# Mutating a minibinder against an Apibacter LysM protein

The target is a LysM peptidoglycan-binding domain-containing protein from Apibacter.

Target sequence: MLTYRVQKGDTLETVANRLGLTIFELRNYHNLHCELWQLIGRELTPKINYILYELREKKAEKKEMPKWPPC

Starting binder sequence: SVSEEAEALERRLEELAKLASLDEERERIRVLRILLARFKREKGKMPPEVQEDIVDSIREQVDDLAADIEATRAAAQ

Co-folded model of the target and the binder:
Amino acid sequence: MLTYRVQKGDTLETVANRLGLTIFELRNYHNLHCELWQLIGRELTPKINYILYELREKKAEKKEMPKWPPC
Amino acid sequence: SVSEEAEALERRLEELAKLASLDEERERIRVLRILLARFKREKGKMPPEVQEDIVDSIREQVDDLAADIEATRAAAQ
């Protein structure tokens, strides 16, 4: 489980693209693991300071090659 | 009350599950049901204004999901 610190001007789209995820994957993972007051709905709000995520590549790593460069 | 709304949202999600035709829709429903279950277990530990914020966020997501499911069904005609 990784933590992305939300920056000024971030949207779910820009963060998802930066992390190599879809908005759907990003929001679902975060909402399953976050504190309830940090839930993300349609869009990021000022109360959301961080997004919890897991890299899609990490799942593939467990079934294939174990090493990827971090990005 | 927030408890009544949470139960109403659970019933809406059950109904939406019968209507969902896409895997993405079913997964959104699953996540929301999990979140409501967490909310019901944990709401007693948070202030009323926080409880309202959480229920409002979940309601918005359920409303969006319902609209998406209905649009998919209309397009399939």
């Amino acid at each position: 489980m990784l933590t992305y610190r939300v920056q000024k001007g971030d949207t779910l789209e820009t963060v998802a693209n930066r992390l190599g995820l879809t908005i759907f994957e990003l929001r679902n993972y975060h909402n399953l693991h976050c504190e309830l007051w940090q839930l993300i709905g349609r869009e990021l709000t000022p109360k959301i300071n961080y997004i919890l995520y897991e890299l899609r590549e990490k799942k593939a790593e467990k079934k294939e090659m174990p090493k990827w460069p971090p990005c | 009350s927030v408890s009544e709304e949470a139960e109403a949202l659970e019933r809406r999600l059950e109904e939406l599950a019968k209507l969902a035709s896409l895997d993405e829709e079913r997964e959104r429903i699953r996540v929301l049901r999990i979140l409501l279950a967490r909310f019901k277990r944990e709401k007693g530990k948070m202030p009323p204004e926080v409880q309202e914020d959480i229920v409002d966020s979940i309601r918005e997501q359920v409303d969006d999901l319902a609209a998406d499911i209905e649009a998919t069904r209309a397009a399939a005609q």

Nothing here was measured; all structures and outcomes are computed predictions.

## 1. Glu42 to Asp and Gln61 to Arg

With Glu42 to Asp and Gln61 to Arg, the binder is predicted to underperform the starting sequence. Originally, Glu42 in the binder's second helix rests against target Leu36, while Gln61 in its third helix hydrogen-bonds to the backbone of target Ile40 and touches Gly41.

The mutant cannot be placed reliably on the target, so its contacts are unknown. Aspartate may be too short, or arginine may be repelled by nearby target arginines. Neither mutation is kept.

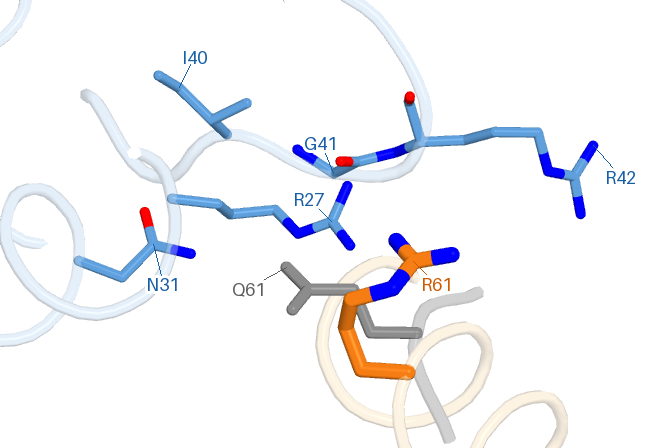
Gln61 to Arg, with the old side chain in gray, the new one in orange, and target Arg27, Asn31, Ile40, Gly41 and Arg42 in blue. These views use one predicted model apiece and draw its polar contacts as dashes; the text goes by what most predictions agree on, which may be fewer bonds.

## 2. Val50 to Gln and Ile54 to Thr

If you mutate Val50 to Gln and Ile54 to Thr, predicted binding goes up sharply. Both sit in helix 3. Valine only grazes target Trp37, whereas the longer glutamine lies against it. Isoleucine touches target Leu36 and Trp37; threonine gives up Trp37 but keeps Leu36 and hydrogen-bonds to its backbone.

The pair may fit this patch better, though neither mutation can be credited alone. This mutant becomes the parent sequence.

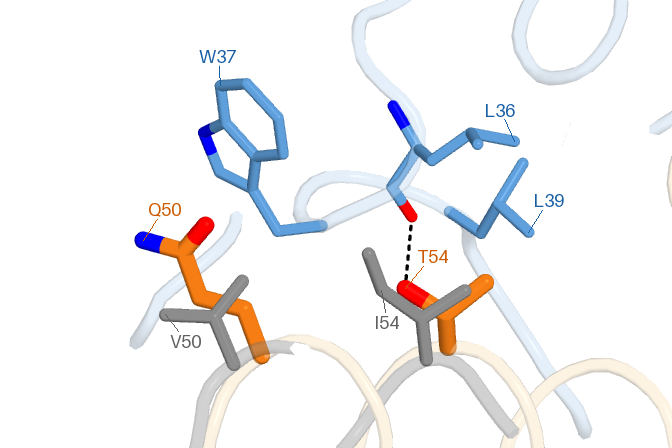
Val50 to Gln and Ile54 to Thr, beside target Leu36, Trp37 and Leu39.

## 3. Gln61 to Met

The computed result for Gln61 to Met is tighter binding. In the parent sequence, this helix 3 glutamine touches target Arg27 and Gly41 and hydrogen-bonds to Asn31 and the Ile40 backbone. Methionine retains only Gly41. Elsewhere, binder Asp53 meets target Lys47, while binder Val31 and Ile34 leave target Asn28 and Leu32, respectively.

The contacts do not readily explain the gain. Perhaps glutamine's hydrogen bonds fail to repay the cost of stripping water from its amide. Met61 joins the parent sequence.

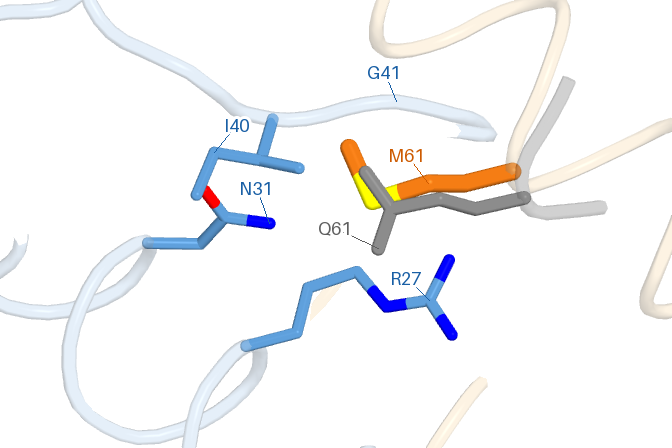
Gln61 to Met, with target Arg27, Asn31, Ile40 and Gly41.

## 4. Arg28 to Val and Gln50 to Leu

Assessed with Arg28 to Val and Gln50 to Leu, the binder is predicted to fall far below the parent sequence. Arg28 in helix 2 has no stable target partner, whereas valine touches target Phe24. Leucine, like glutamine, lies against target Trp37.

Binder Glu27 and Ile34 gain contacts, but in helix 3, Ser57 loses target Leu39 and Glu60 loses target Gly41. The binder may be shifting toward helix 2 at the expense of helix 3. Both mutations are dropped.

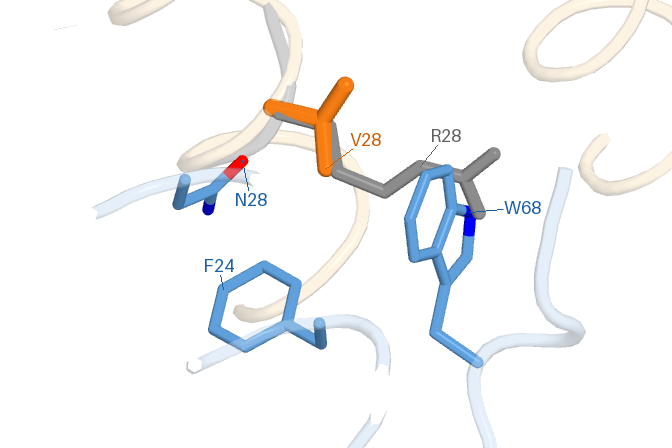
Arg28 to Val, with the old binder superimposed on the new pose near target Phe24, Asn28 and Trp68.

## 5. Asp64 to Gln

If you mutate Asp64 to Gln, modelled binding goes down steeply. This helix 3 aspartate forms a salt bridge with target Arg42. Neutral glutamine loses it and merely brushes target Arg27, while binder Glu60 stops nestling against target Arg42. The charge pair probably anchors this end of the helix. Asp64 stays.

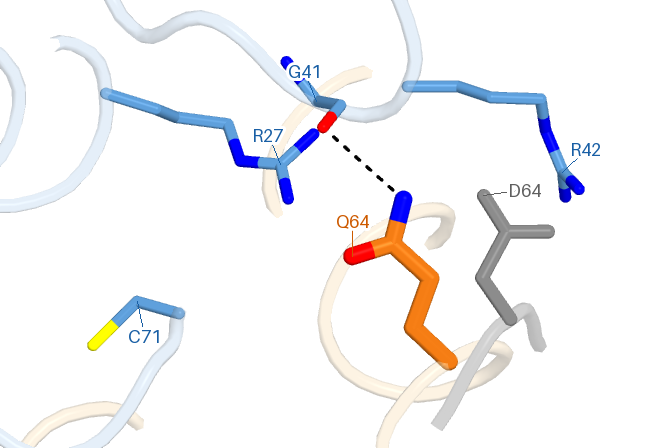
Asp64 to Gln, with target Arg27, Gly41, Arg42 and Cys71.

## 6. Leu35 to Met and Glu60 to Gly

Computed for Leu35 to Met and Glu60 to Gly: much weaker binding. In helix 2, methionine touches target Asn31 and Leu39, just as leucine does. In helix 3, Glu60 lies along target Gly41 and Arg42 and hydrogen-bonds to the Arg42 backbone, whereas glycine scarcely reaches that residue. Binder Asp53 and Ser57 also lose contacts.

Removing the glutamate side chain looks the likelier cause, although methionine could contribute. The parent sequence is unchanged.

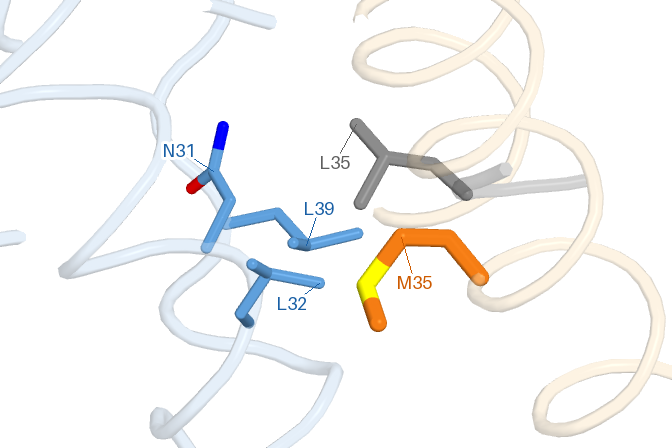
Leu35 to Met, beside target Asn31, Leu32 and Leu39.

## 7. Ile58 to Phe and Asp63 to Ala

With Ile58 to Phe and Asp63 to Ala, both in helix 3, the binder is expected to underperform the parent sequence by a wide margin. Phenylalanine keeps isoleucine's contact with target Leu39, while alanine loses aspartate's glancing approach to target Arg42. Binder Phe39 and Met61 gain contacts with target Leu36 and Leu39, respectively.

These changes do not explain so large a loss. The ring may fit awkwardly, or the acid may attract the arginine from a distance. Neither mutation is retained.

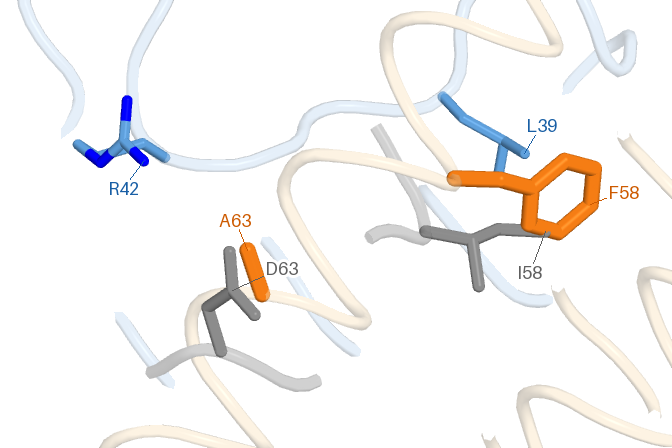
Ile58 to Phe and Asp63 to Ala, with target Leu39 and Arg42.

## 8. Glu60 to Lys

If you mutate Glu60 to Lys, predicted binding drops greatly. Glutamate's hold on target Gly41 and Arg42 disappears, and lysine finds no lasting partner. Along helix 3, binder Asp53, Ser57 and Met61 lose contacts too. Losing the backbone hydrogen bond while placing a positive charge beside an arginine plausibly loosens this stretch. Glu60 stays.

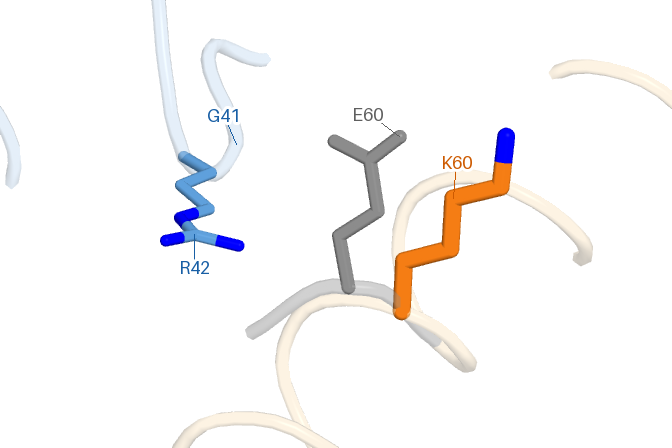
Glu60 to Lys, near target Gly41 and Arg42.

## 9. Arg38 to Trp

For Arg38 to Trp, the computed binding is weaker. This helix 2 arginine hydrogen-bonds to the backbone of target Cys34 and leans on Leu36. Tryptophan touches target Glu35 and Leu36 but lacks that bond.

Other contacts rearrange: binder Val31, Ile34 and Met61 gain some, while Glu42, Asp53 and Thr54 lose some. A long, flexible hydrogen-bond donor seems to suit this target loop better than a rigid ring. The mutation is discarded.

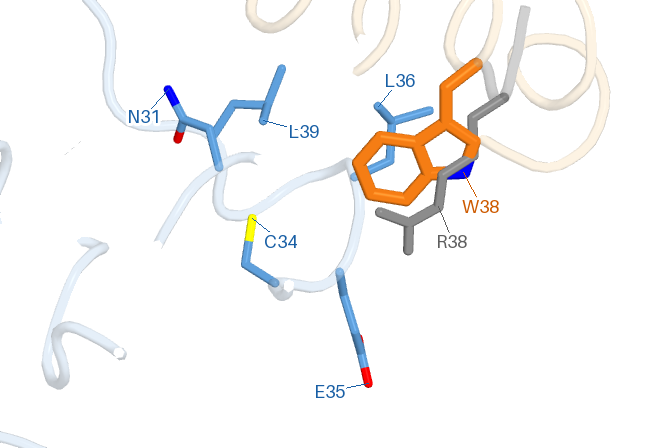
Arg38 to Trp, with target Asn31, Cys34, Glu35, Leu36 and Leu39.

## 10. Glu60 to Met

Assessed with Glu60 to Met, the binder is predicted to trail far behind the parent sequence. Methionine still lies against target Gly41 and Arg42, but the hydrogen bond to the Arg42 backbone is gone. With other contacts unchanged, this suggests that filling the space is insufficient: the carboxylate matters, through its hydrogen bond, its charge or both. Glu60 is retained.

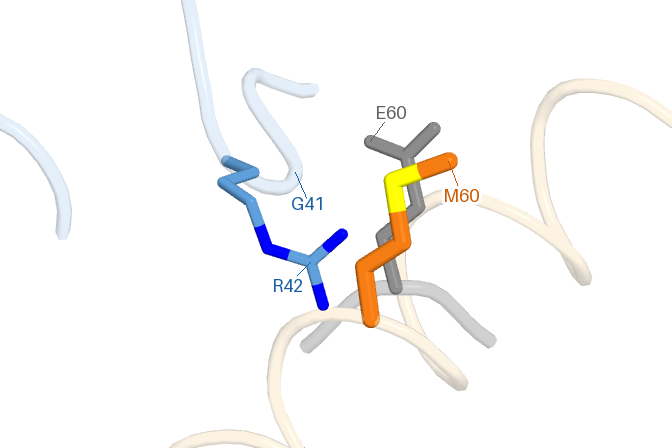
Glu60 to Met, beside target Gly41 and Arg42.

## 11. Arg38 to Gln and Thr54 to Ser

If you mutate Arg38 to Gln and Thr54 to Ser, expected binding goes down. Glutamine keeps target Leu36 but loses the bond to the Cys34 backbone. Serine preserves threonine's contacts with target Leu36 and adds a hydrogen bond to the Trp37 backbone. Binder Glu42 leaves target Leu36, and contacts shift at binder Asp53 and Met61.

Mutant 9 loses the same Cys34 bond, making it a reasonable suspect, though serine's effect is not isolated. Neither mutation is kept.

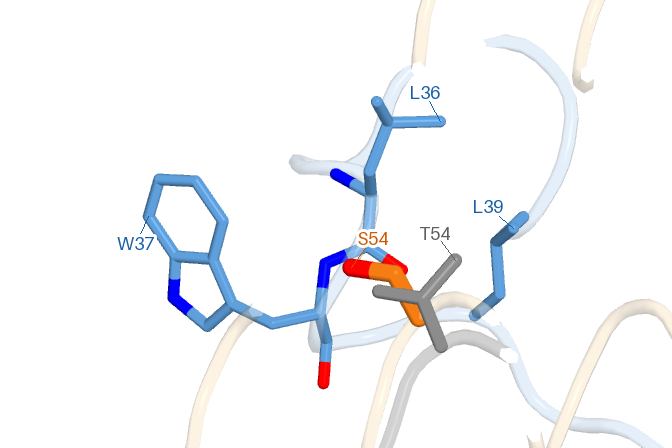
Thr54 to Ser, with target Leu36, Trp37 and Leu39.

## 12. Asp23 to Pro and Met61 to Gln

Computed for Asp23 to Pro and Met61 to Gln: weaker binding. Position 23 in helix 2 makes no consistent target contact with either side chain. Glutamine keeps methionine's contact with target Gly41 and recovers the bond to the Ile40 backbone.

The result agrees with the preference for methionine in mutant 3, although proline could also disturb its helix. The parent sequence stands.

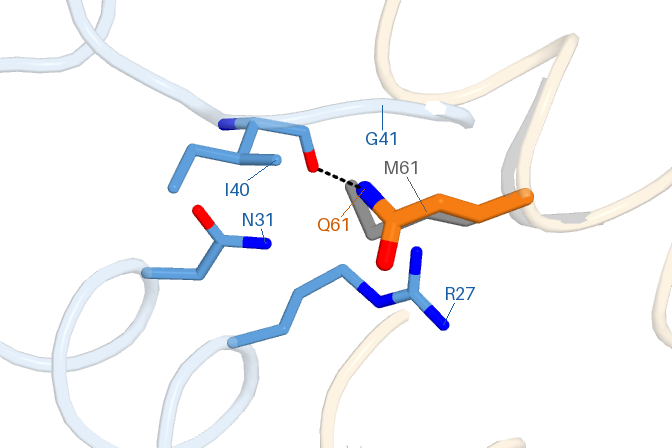
Met61 to Gln, near target Arg27, Asn31, Ile40 and Gly41.

## 13. Met61 to Phe

With Met61 to Phe, the binder is predicted to underperform the parent sequence badly. Where methionine touches only target Gly41, phenylalanine also reaches Arg27, Asn31 and Ile40. However, binder Asp53 loses target Lys47, and binder Ser57 loses its bond to the target Leu39 backbone. The ring may wedge helix 3 away, so touching more residues need not help. Met61 stays.

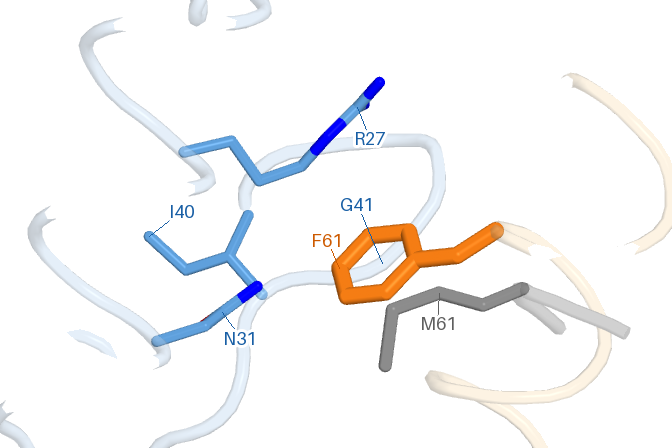
Met61 to Phe, with target Arg27, Asn31, Ile40 and Gly41.

## 14. Glu49 to Gly

If you mutate Glu49 to Gly, modelled binding goes down. Neither residue engages the target steadily, and the only contact change is added packing between binder Asp64 and target Arg42, which does not explain the loss. Glycine's flexibility may destabilize helix 3, where it sits. The mutation is dropped.

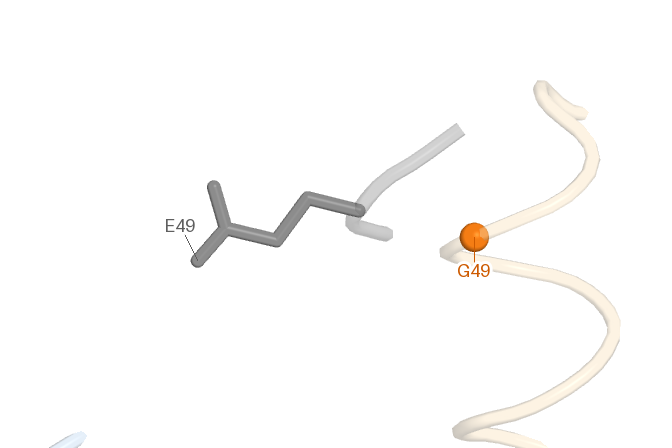
Glu49 to Gly, with no target residue near enough to show.

## 15. Met46 to Glu

The computed result for Met46 to Glu is essentially unaltered binding. In this binder loop, both residues touch target Leu36, and glutamate adds a hydrogen bond to the Trp37 backbone.

Binder Val31 and Ile34 gain contacts, but Glu42, Asp53 and Thr54 lose some, and binder Arg28 approaches the similarly charged target Arg27. Gains and losses may cancel. The parent sequence keeps Met46.

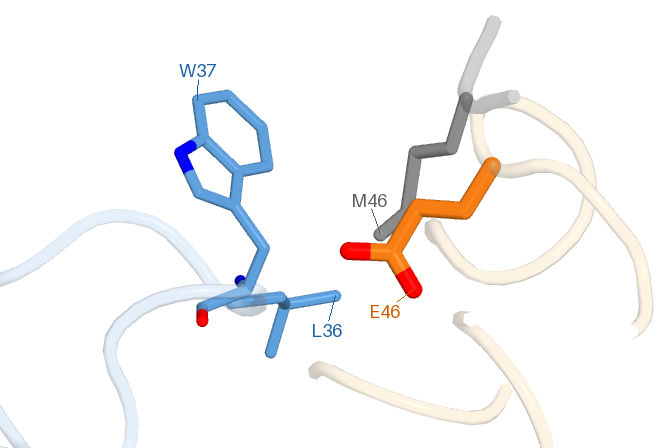
Met46 to Glu, beside target Leu36 and Trp37.

## 16. Leu35 to Asn

Assessed with Leu35 to Asn, the binder is predicted to outperform the parent sequence. Leucine in helix 2 rests against target Asn31 and Leu39. Asparagine keeps Leu39 and hydrogen-bonds to the Asn31 backbone, which a leucine side chain cannot do.

Binder Glu27 now touches target Phe24 and hydrogen-bonds to Asn28, while binder Val31 meets target Asn31. The small amide appears to seat helix 2 better against the target helix. Asn35 joins the parent sequence.

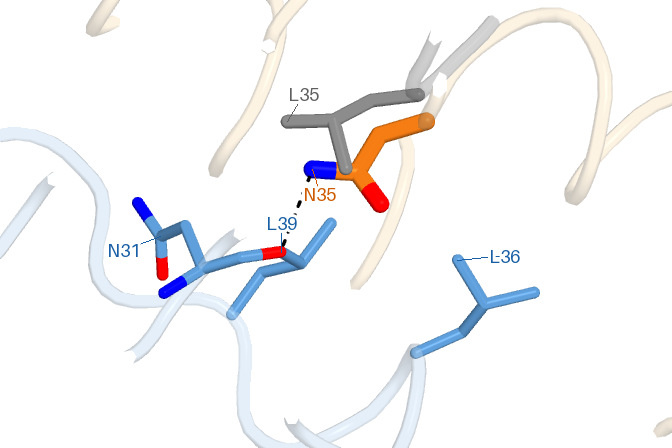
Leu35 to Asn, with target Asn31, Leu36 and Leu39.

## 17. Thr54 to Ala

If you mutate Thr54 to Ala, predicted binding stays about level. Alanine still touches target Leu36 but loses the hydrogen bond to its backbone. That bond therefore seems dispensable here, hinting that mutant 2 benefits instead from a smaller residue at binder position 54, from Gln50, or from both. The parent sequence keeps Thr54.

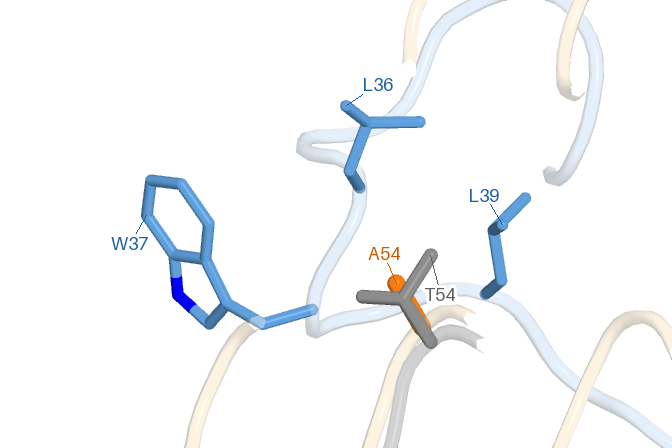
Thr54 to Ala, near target Leu36, Trp37 and Leu39.

## 18. Asp64 to Asn

Computed for Asp64 to Asn: much weaker binding. The salt bridge to target Arg42 gives way to faint contact with Gly41 and Arg42, and binder Asp53, Thr54 and Ser57 lose contacts along helix 3. Asparagine is nearly the shape of aspartate, so this result, together with mutant 5, points to the negative charge. Asp64 stays.

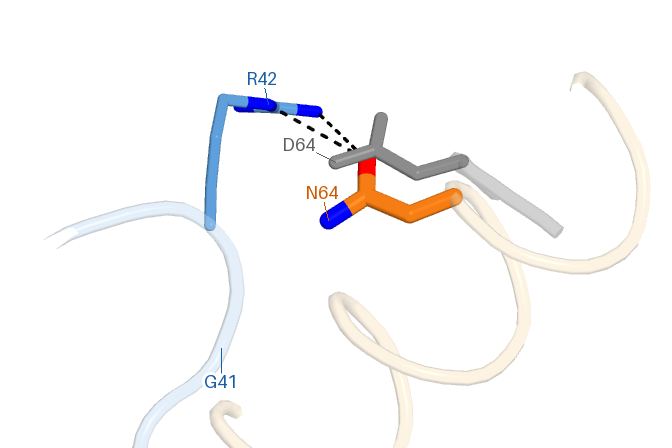
Asp64 to Asn, beside target Gly41 and Arg42.

## What this target wants from a binder

The best design is mutant 16, which carries Leu35 to Asn, Val50 to Gln, Ile54 to Thr and Gln61 to Met. It is predicted to bind far better than the starting sequence, with a confidently modelled interface.

Final binder sequence: SVSEEAEALERRLEELAKLASLDEERERIRVLRINLARFKREKGKMPPEQQEDTVDSIREMVDDLAADIEATRAAAQ

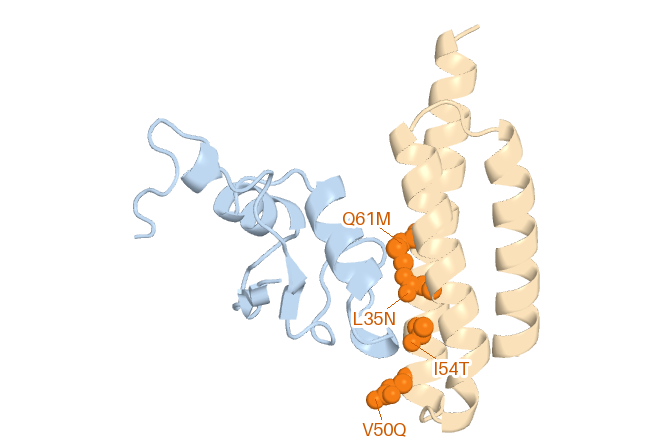
The whole final complex, with the target in pale blue, the binder in pale orange and the side chains that differ from the start as orange spheres.

The predictions favor acidic residues at binder positions 60 and 64, facing target Arg42. Between them, flexible Met61 is preferred over glutamine or phenylalanine. On helix 2, they favor side chains that hydrogen-bond to the target backbone: Asn35 to target Asn31, and Arg38 to target Cys34.

Around target Leu36 and Trp37, the favored combination is binder Gln50 with a small residue at 54, either threonine or alanine. Binder Ile58 covers target Leu39, although its contribution is never tested alone.

The predictions argue against removing either key acid, placing large rings at binder positions 38 or 61, and putting glycine at helical position 49. An added contact or hydrogen bond is not enough on its own, particularly when helix 3 loses its hold elsewhere.